Side-chain swaps in a minibinder against a DUF3052 protein

The starting design was a helical minibinder of 63 residues, set against a DUF3052 domain-containing protein from Bacteroidota. Its first helix lay across the target's strands and neighbouring loops, while its second met loops alone.

Target sequence: MKTLLEKLNYKGQSRIAVINSEKNFNLASSKEVKGIQIDNEIDQRFPYGFMMIFVKGLKDVEKYTPLALHNLTTDGVLWFCYPKKTSSNFSADIDRDHGWKALNEMDFYGIRMVSVDDDWSALRFRNKKFIKSTSDRFPK

Starting design: DDYEQEMLEGTMEDFADQFKHHAKDPEKRALIIAEMRSYAAGLSPKERAEFLRFMRRLMAKYQ

Computed backbone of the complex, before any changes:
Amino acid sequence: MKTLLEKLNYKGQSRIAVINSEKNFNLASSKEVKGIQIDNEIDQRFPYGFMMIFVKGLKDVEKYTPLALHNLTTDGVLWFCYPKKTSSNFSADIDRDHGWKALNEMDFYGIRMVSVDDDWSALRFRNKKFIKSTSDRFPK
Amino acid sequence: DDYEQEMLEGTMEDFADQFKHHAKDPEKRALIIAEMRSYAAGLSPKERAEFLRFMRRLMAKYQ
Repeated sequence: MKTLLEKLNYKGQSRIAVINSEKNFNLASSKEVKGIQIDNEIDQRFPYGFMMIFVKGLKDVEKYTPLALHNLTTDGVLWFCYPKKTSSNFSADIDRDHGWKALNEMDFYGIRMVSVDDDWSALRFRNKKFIKSTSDRFPK
Repeated sequence: DDYEQEMLEGTMEDFADQFKHHAKDPEKRALIIAEMRSYAAGLSPKERAEFLRFMRRLMAKYQ
């Protein structure tokens, strides 16, 4: 069974960002994260190869998109995490298909969804220049 | 196209997790089924057929 880090396409980056998460969020066991620096705020001097950004609505997406994209390495792994509609603890005005205009305007599109836990799903965003698809869903 | 298949598989995994945890709550079960149908409506015919088979198996598994 894949761990959450494996499901999120973690590639061994030594410093990653996990932004705006709930305080009890547990990305991985202490052994899995040994030697990994996990920032809870974006260090604007550092280009991250792996980021998870927790958002509860359109305002969060608008707030975090420019910070994330400015500090993301070329084709870095970028996840936006949002509440599931079945969550008893959180609600949101965004979902898998809606609320991503700020990212789409920067040519970033959702390419894969992963279940994080009972409350959260994660959607991986990638710049369209790295997306090889014949689907009408993505502009060429 | 590997991208389209990866998105479909990830979405099915997410729906399966939701259904596993909430299938016995009638309101949440109905919500998840509605979301699955909405997702299926936007799929290509090939993807939709695969997703509908998945839905049928999922609903049978978690009666």

On the first helix, Tyr3 and Met7 rested against a largely hydrophobic patch around target Ile111, and Asp14 paired with target Lys84. On the second, Lys28 hydrogen-bonded to target Thr86 and Ser88, and Glu35 paired with target Lys85. All structures and effects on binding were computed, not measured.

The first trial put glutamine in place of Glu6, and predicted binding was essentially unchanged. A hydrogen bond from this residue's backbone to target Arg112 gave way to light contact with Ile111 and Arg112, suggesting that neither bond nor charge was essential. The start remained the working design, the best so far and the basis for the next trial.

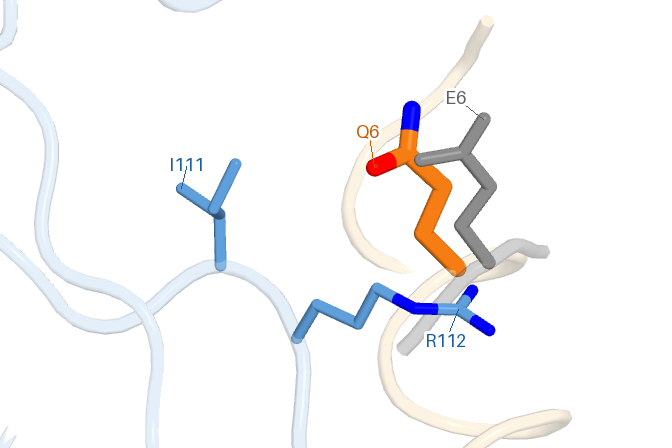
Glutamine in place of Glu6 near Ile111 and Arg112, with the old side chain gray, the new one orange and target residues blue. Dashes in these pictures mark polar contacts in a single prediction; a bond that most other predictions lack is treated as absent in the text.

With arginine in place of Glu6 and alanine in place of Glu35, predicted binding was weaker. The binder could not be placed reliably. Arginine may have repelled target Arg112, and alanine could not keep the salt bridge to Lys85.

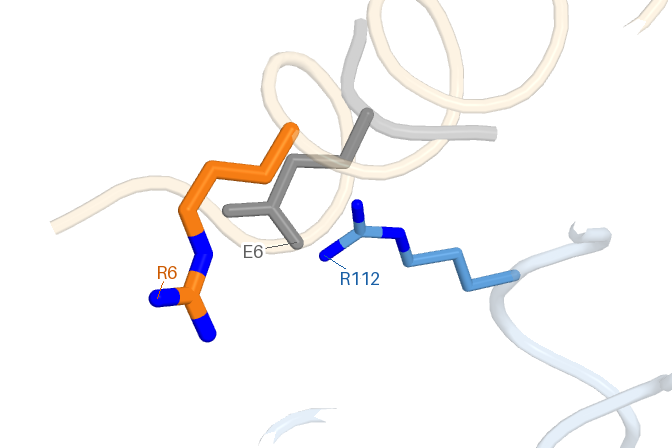
Arginine in place of Glu6, beside target Arg112.

Tyrosine in place of Asp17 and aspartate in place of Tyr39 left predicted binding about the same. Tyr17 lay against target Ser115 and Asp117 but lacked the old hydrogen bond to Ser115. Asp39 traded packing against target Arg96 for a salt bridge, perhaps offset by the like charge of nearby Asp97. Neither swap was kept.

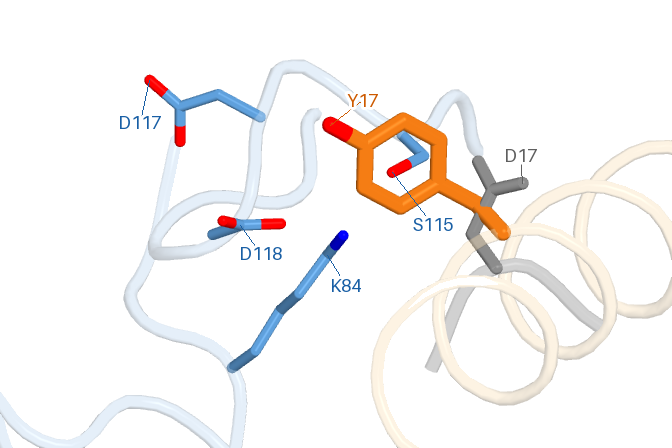
Tyrosine in place of Asp17, near target Ser115 and Asp117.

Leucine in place of Glu13 was predicted to impair binding. The glutamate had only grazed target Arg112, and the variant's placement was uncertain, so the contacts did not explain the loss.

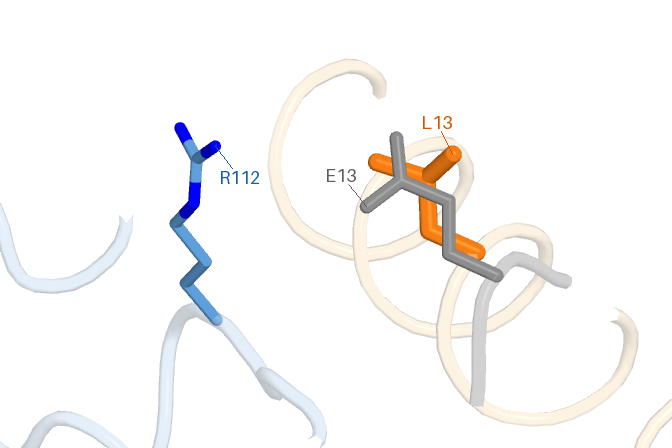
Leucine in place of Glu13, beside target Arg112.

With tyrosine in place of Asp14 and phenylalanine in place of Glu35, the modelled interface deteriorated. No dependable arrangement emerged. Neutral rings could not replace the salt bridges to target Lys84 and Lys85, and either loss might have been responsible.

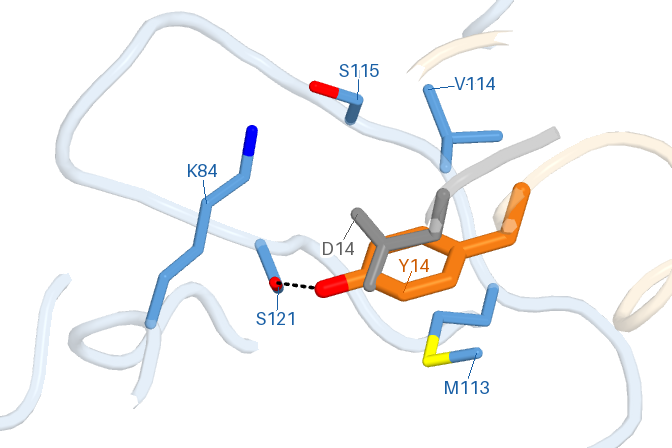
Tyrosine in place of Asp14, near target Lys84, Met113, Ser115 and Ser121.

Glutamate in place of Asp1 and phenylalanine in place of Glu4 made little difference to predicted binding. Hydrogen bonds to target Ser133, Thr134 and Ser135 disappeared, but Phe4 leaned on Ser135 and Arg137, and binder Glu13 paired with target Arg112. The changes apparently balanced, and the working design stood.

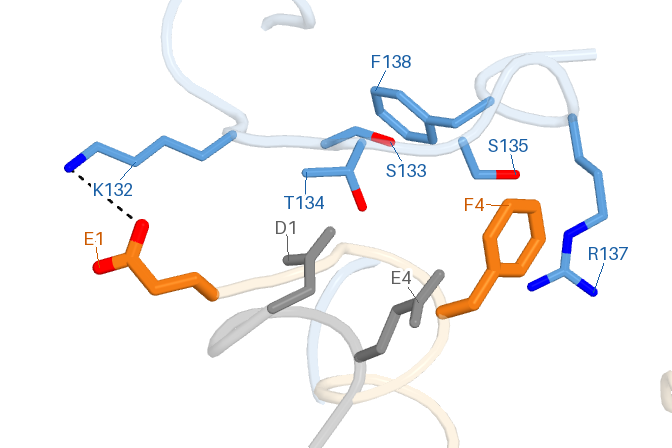
Glutamate in place of Asp1 and phenylalanine in place of Glu4, along the target loop around Ser133 and Ser135.

For glutamine in place of Glu35, predicted binding was weaker. The complex was poorly defined, but since glutamine is similar in size and uncharged, the salt bridge to target Lys85 had probably mattered.

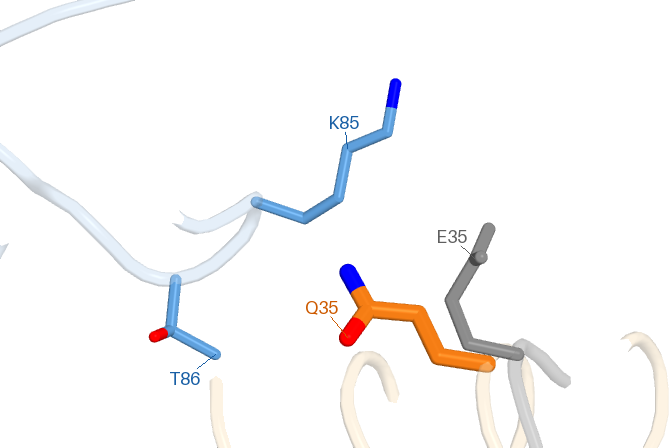
Glutamine in place of Glu35, near target Lys85 and Thr86.

Tyrosine in place of Thr11 was predicted to impair binding. Threonine had fitted against target Met113, where a large ring may have lacked room, although there was no trustworthy structure to confirm crowding.

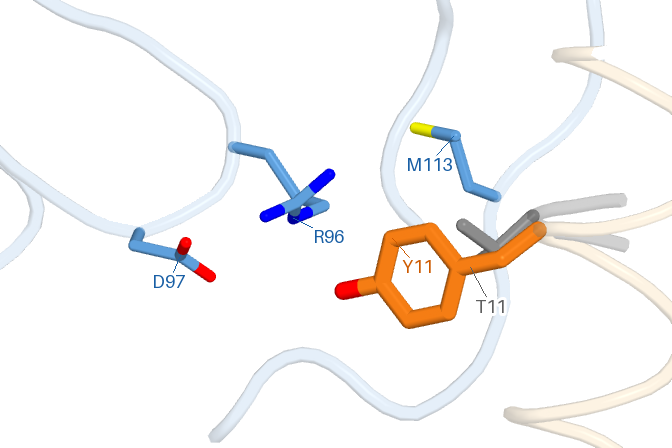
Tyrosine in place of Thr11, near target Arg96, Asp97 and Met113.

The next trial combined leucine in place of Asp17 with leucine in place of Gln18, and the modelled interface deteriorated. The binder's position became doubtful. The old residues had hydrogen-bonded to target Ser115 and Thr86, and these polar sites may have been ill suited to two hydrocarbon side chains.

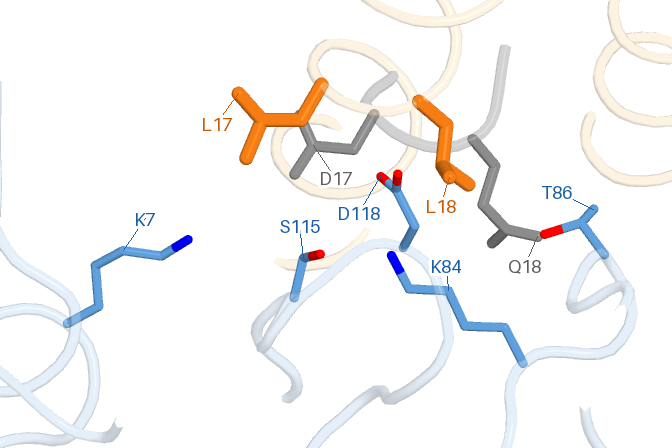
Leucines in place of Asp17 and Gln18, near target Lys84, Thr86 and Ser115.

Arginine in place of Glu6, together with methionine in place of Asp17, gave weaker predicted binding. New contacts could not be assigned with confidence. Repulsion from target Arg112 or loss of the hydrogen bond to Ser115 could have contributed. The working design was still the starting sequence.

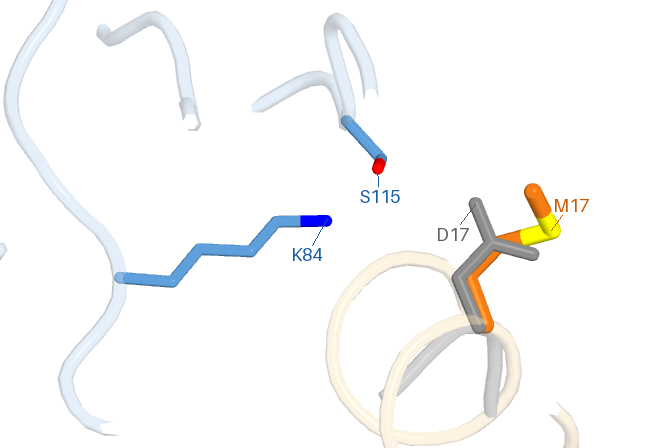
Methionine in place of Asp17, near target Lys84 and Ser115.

With valine in place of Thr11 and serine in place of Phe15, predicted binding was stronger. Where threonine had rested on target Met113, valine only brushed Met113 and Arg96, and serine lost the phenylalanine's faint contact with Arg96. These contacts did not account for the gain. Both swaps entered the working design.

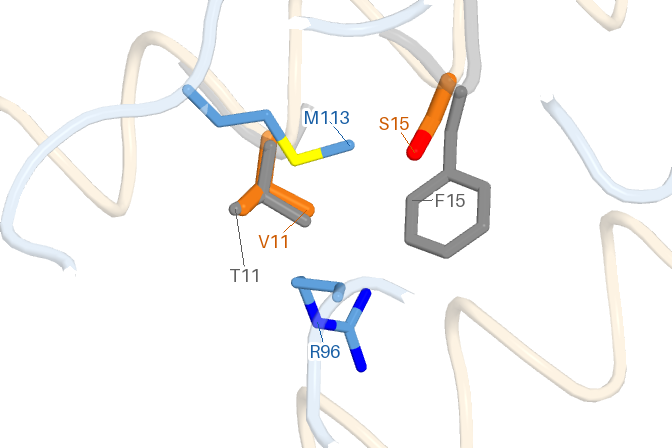
Valine in place of Thr11 and serine in place of Phe15, near target Arg96 and Met113.

Phenylalanine in place of Tyr3 and glutamate in place of Asp14 were predicted to improve binding greatly. The ring stayed against target Ile111, Ile131 and Ser133 and shifted from Phe138 to Pro139, while its backbone hydrogen-bonded to that of Lys132. Removing the hydroxyl may have suited this mostly nonpolar patch. The longer Glu14 kept the hydrogen bond to target Ser121 and lay against Lys84 without the former salt bridge, and binder Asp17 lost its bonds to Lys84 and Ser115. Both swaps were carried forward, their separate contributions unknown.

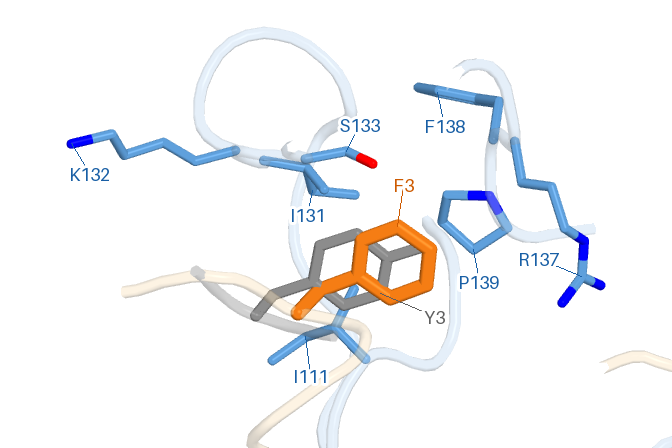
Phenylalanine in place of Tyr3, among target Ile111, Ile131, Lys132 and Pro139.

With aspartate in place of Glu35, the modelled interface improved. In the working design, the glutamate had come to make only marginal contact with target Lys85 and Arg96. Aspartate formed a salt bridge with Arg96, presumably because its shorter chain held the charge in a better position. The swap was kept.

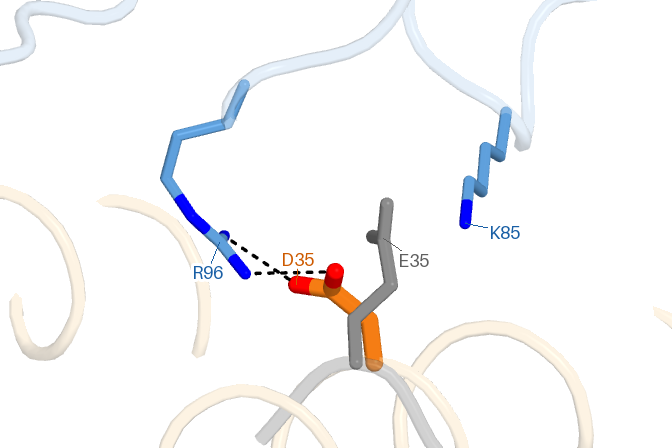
Aspartate in place of Glu35, near target Lys85 and Arg96.

Isoleucine in place of Leu31 left predicted binding much as it was. It retained contact with target Thr86 and also reached Lys85, which gained a salt bridge to binder Asp35. The extra contacts brought no clear benefit, and the working design kept leucine.

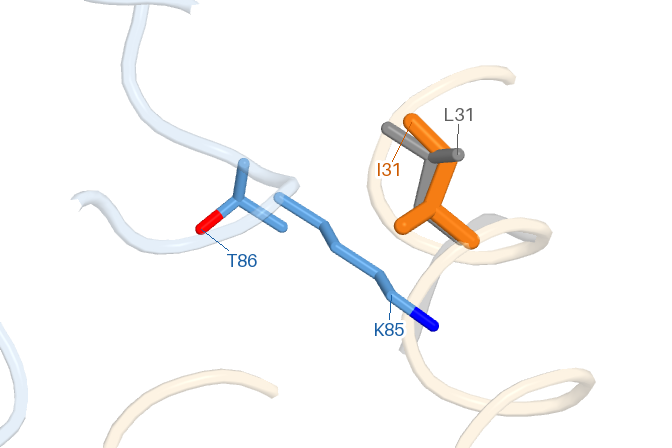
Isoleucine in place of Leu31, beside target Lys85 and Thr86.

With tyrosine in place of Phe3 and isoleucine in place of Lys28, predicted binding was far weaker. Tyr3 lacked the contact with target Pro139 and the backbone bond to Lys132. Ile28 still touched target Thr86 but, having no amino group, lost the hydrogen bonds to its backbone and to Ser88. Binder Asp2 also let go of target Thr134. Either swap could have been costly.

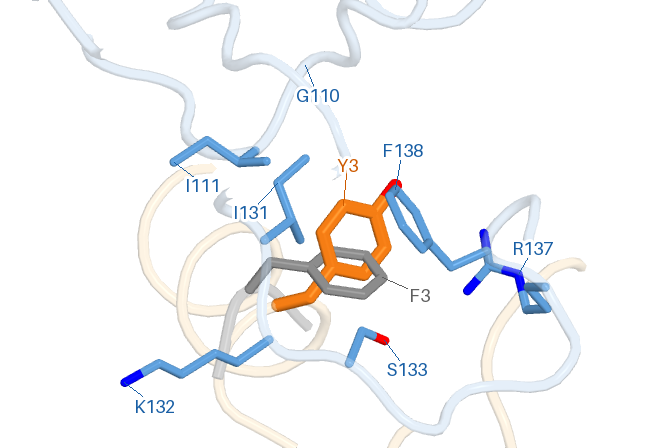
Tyrosine in place of Phe3, among target Ile111, Ile131, Ser133 and Phe138.

Proline in place of Phe3 and isoleucine in place of Leu31 had little net effect on predicted binding. Proline still met target Ile111, Ile131 and Phe138, although the bond to Lys132 and binder Asp2's hold on Thr134 were lost. Binder Ile31 and Asp35 again engaged target Lys85. A smaller nonpolar ring thus seemed tolerable in this combination, but neither swap was adopted.

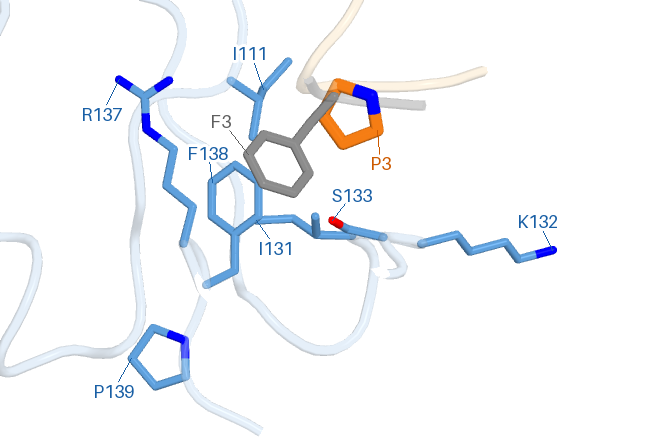
Proline in place of Phe3, among target Ile111, Ile131 and Phe138.

Glutamine in place of Met7 and threonine in place of Glu47 were predicted to impair binding. Gln7 kept contact with target Ile111 and hydrogen-bonded to the Gly110 backbone, but gave up methionine's packing against Arg112 and Leu123. On the third helix, Thr47 lost only a glancing contact with target Arg137, so the polar replacement of methionine seemed the likelier cause.

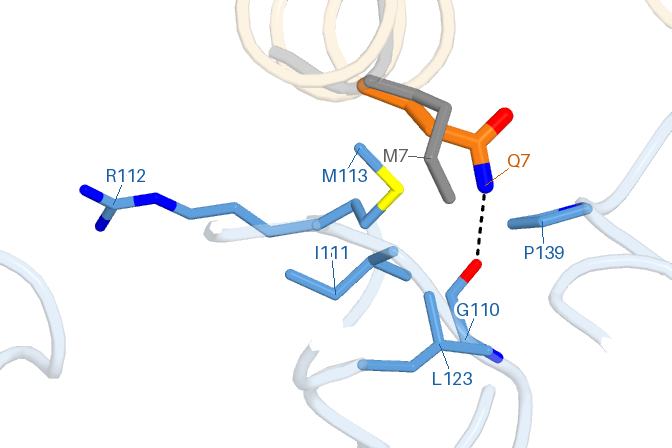
Glutamine in place of Met7, near target Gly110, Ile111, Arg112 and Leu123.

With arginine in place of Lys28 and proline in place of Ser38, the modelled interface deteriorated sharply. Arginine kept the bond to the target Thr86 backbone but lost the packing there and the bond to Ser88. Proline lost serine's slight contact with target Asp97 and, lacking a backbone amide hydrogen, may have distorted the second helix. The two effects could not be separated.

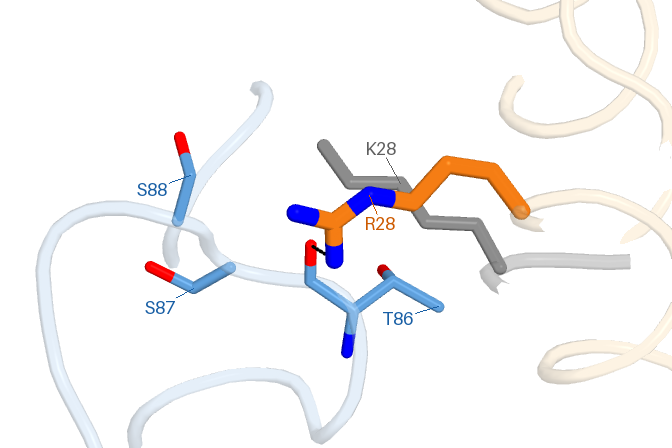
Arginine in place of Lys28, near target Thr86, Ser87 and Ser88.

The best design overall carried Phe3, Val11, Glu14, Ser15 and Asp35. Its interface was modelled with confidence, and its predicted binding was far stronger than that of the start.

Final design: DDFEQEMLEGVMEESADQFKHHAKDPEKRALIIADMRSYAAGLSPKERAEFLRFMRRLMAKYQ

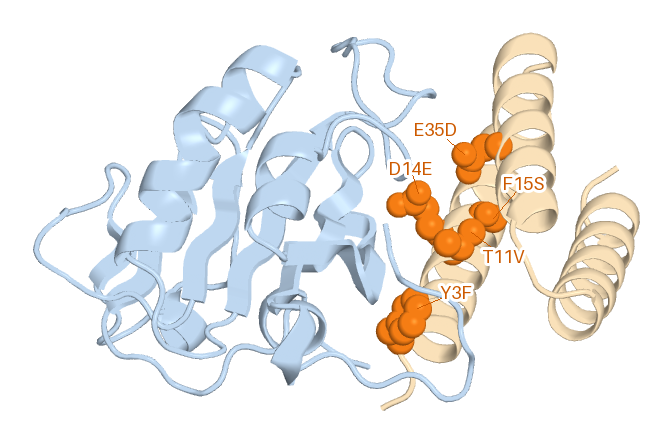
The final complex, with the target pale blue, the binder pale orange and side chains that differ from the start as orange spheres.

On the binder's first helix, the predictions favored nonpolar side chains for the patch around target Ile111: phenylalanine at position 3 and methionine at 7. They also favored a compact residue at 11 against target Met113, and glutamate at 14 reaching target Ser121. Phe3 arrived with Glu14, and Val11 with Ser15, so their support came as pairs. On the second helix, the preferred residues were lysine at 28, bonding to target Thr86 and Ser88, and an acid at 35, best as aspartate facing target Arg96.

The clearest things to avoid were a neutral residue at binder position 35, tyrosine at 11 and leucine at 13. Paired swaps also cautioned against arginine at 6, glutamine at 7, leucines at 17 and 18, replacement of Lys28 and proline at 38. Overall, the predictions favored hydrophobic packing on the target's strands, flanked by well-placed hydrogen bonds and charges along its loops.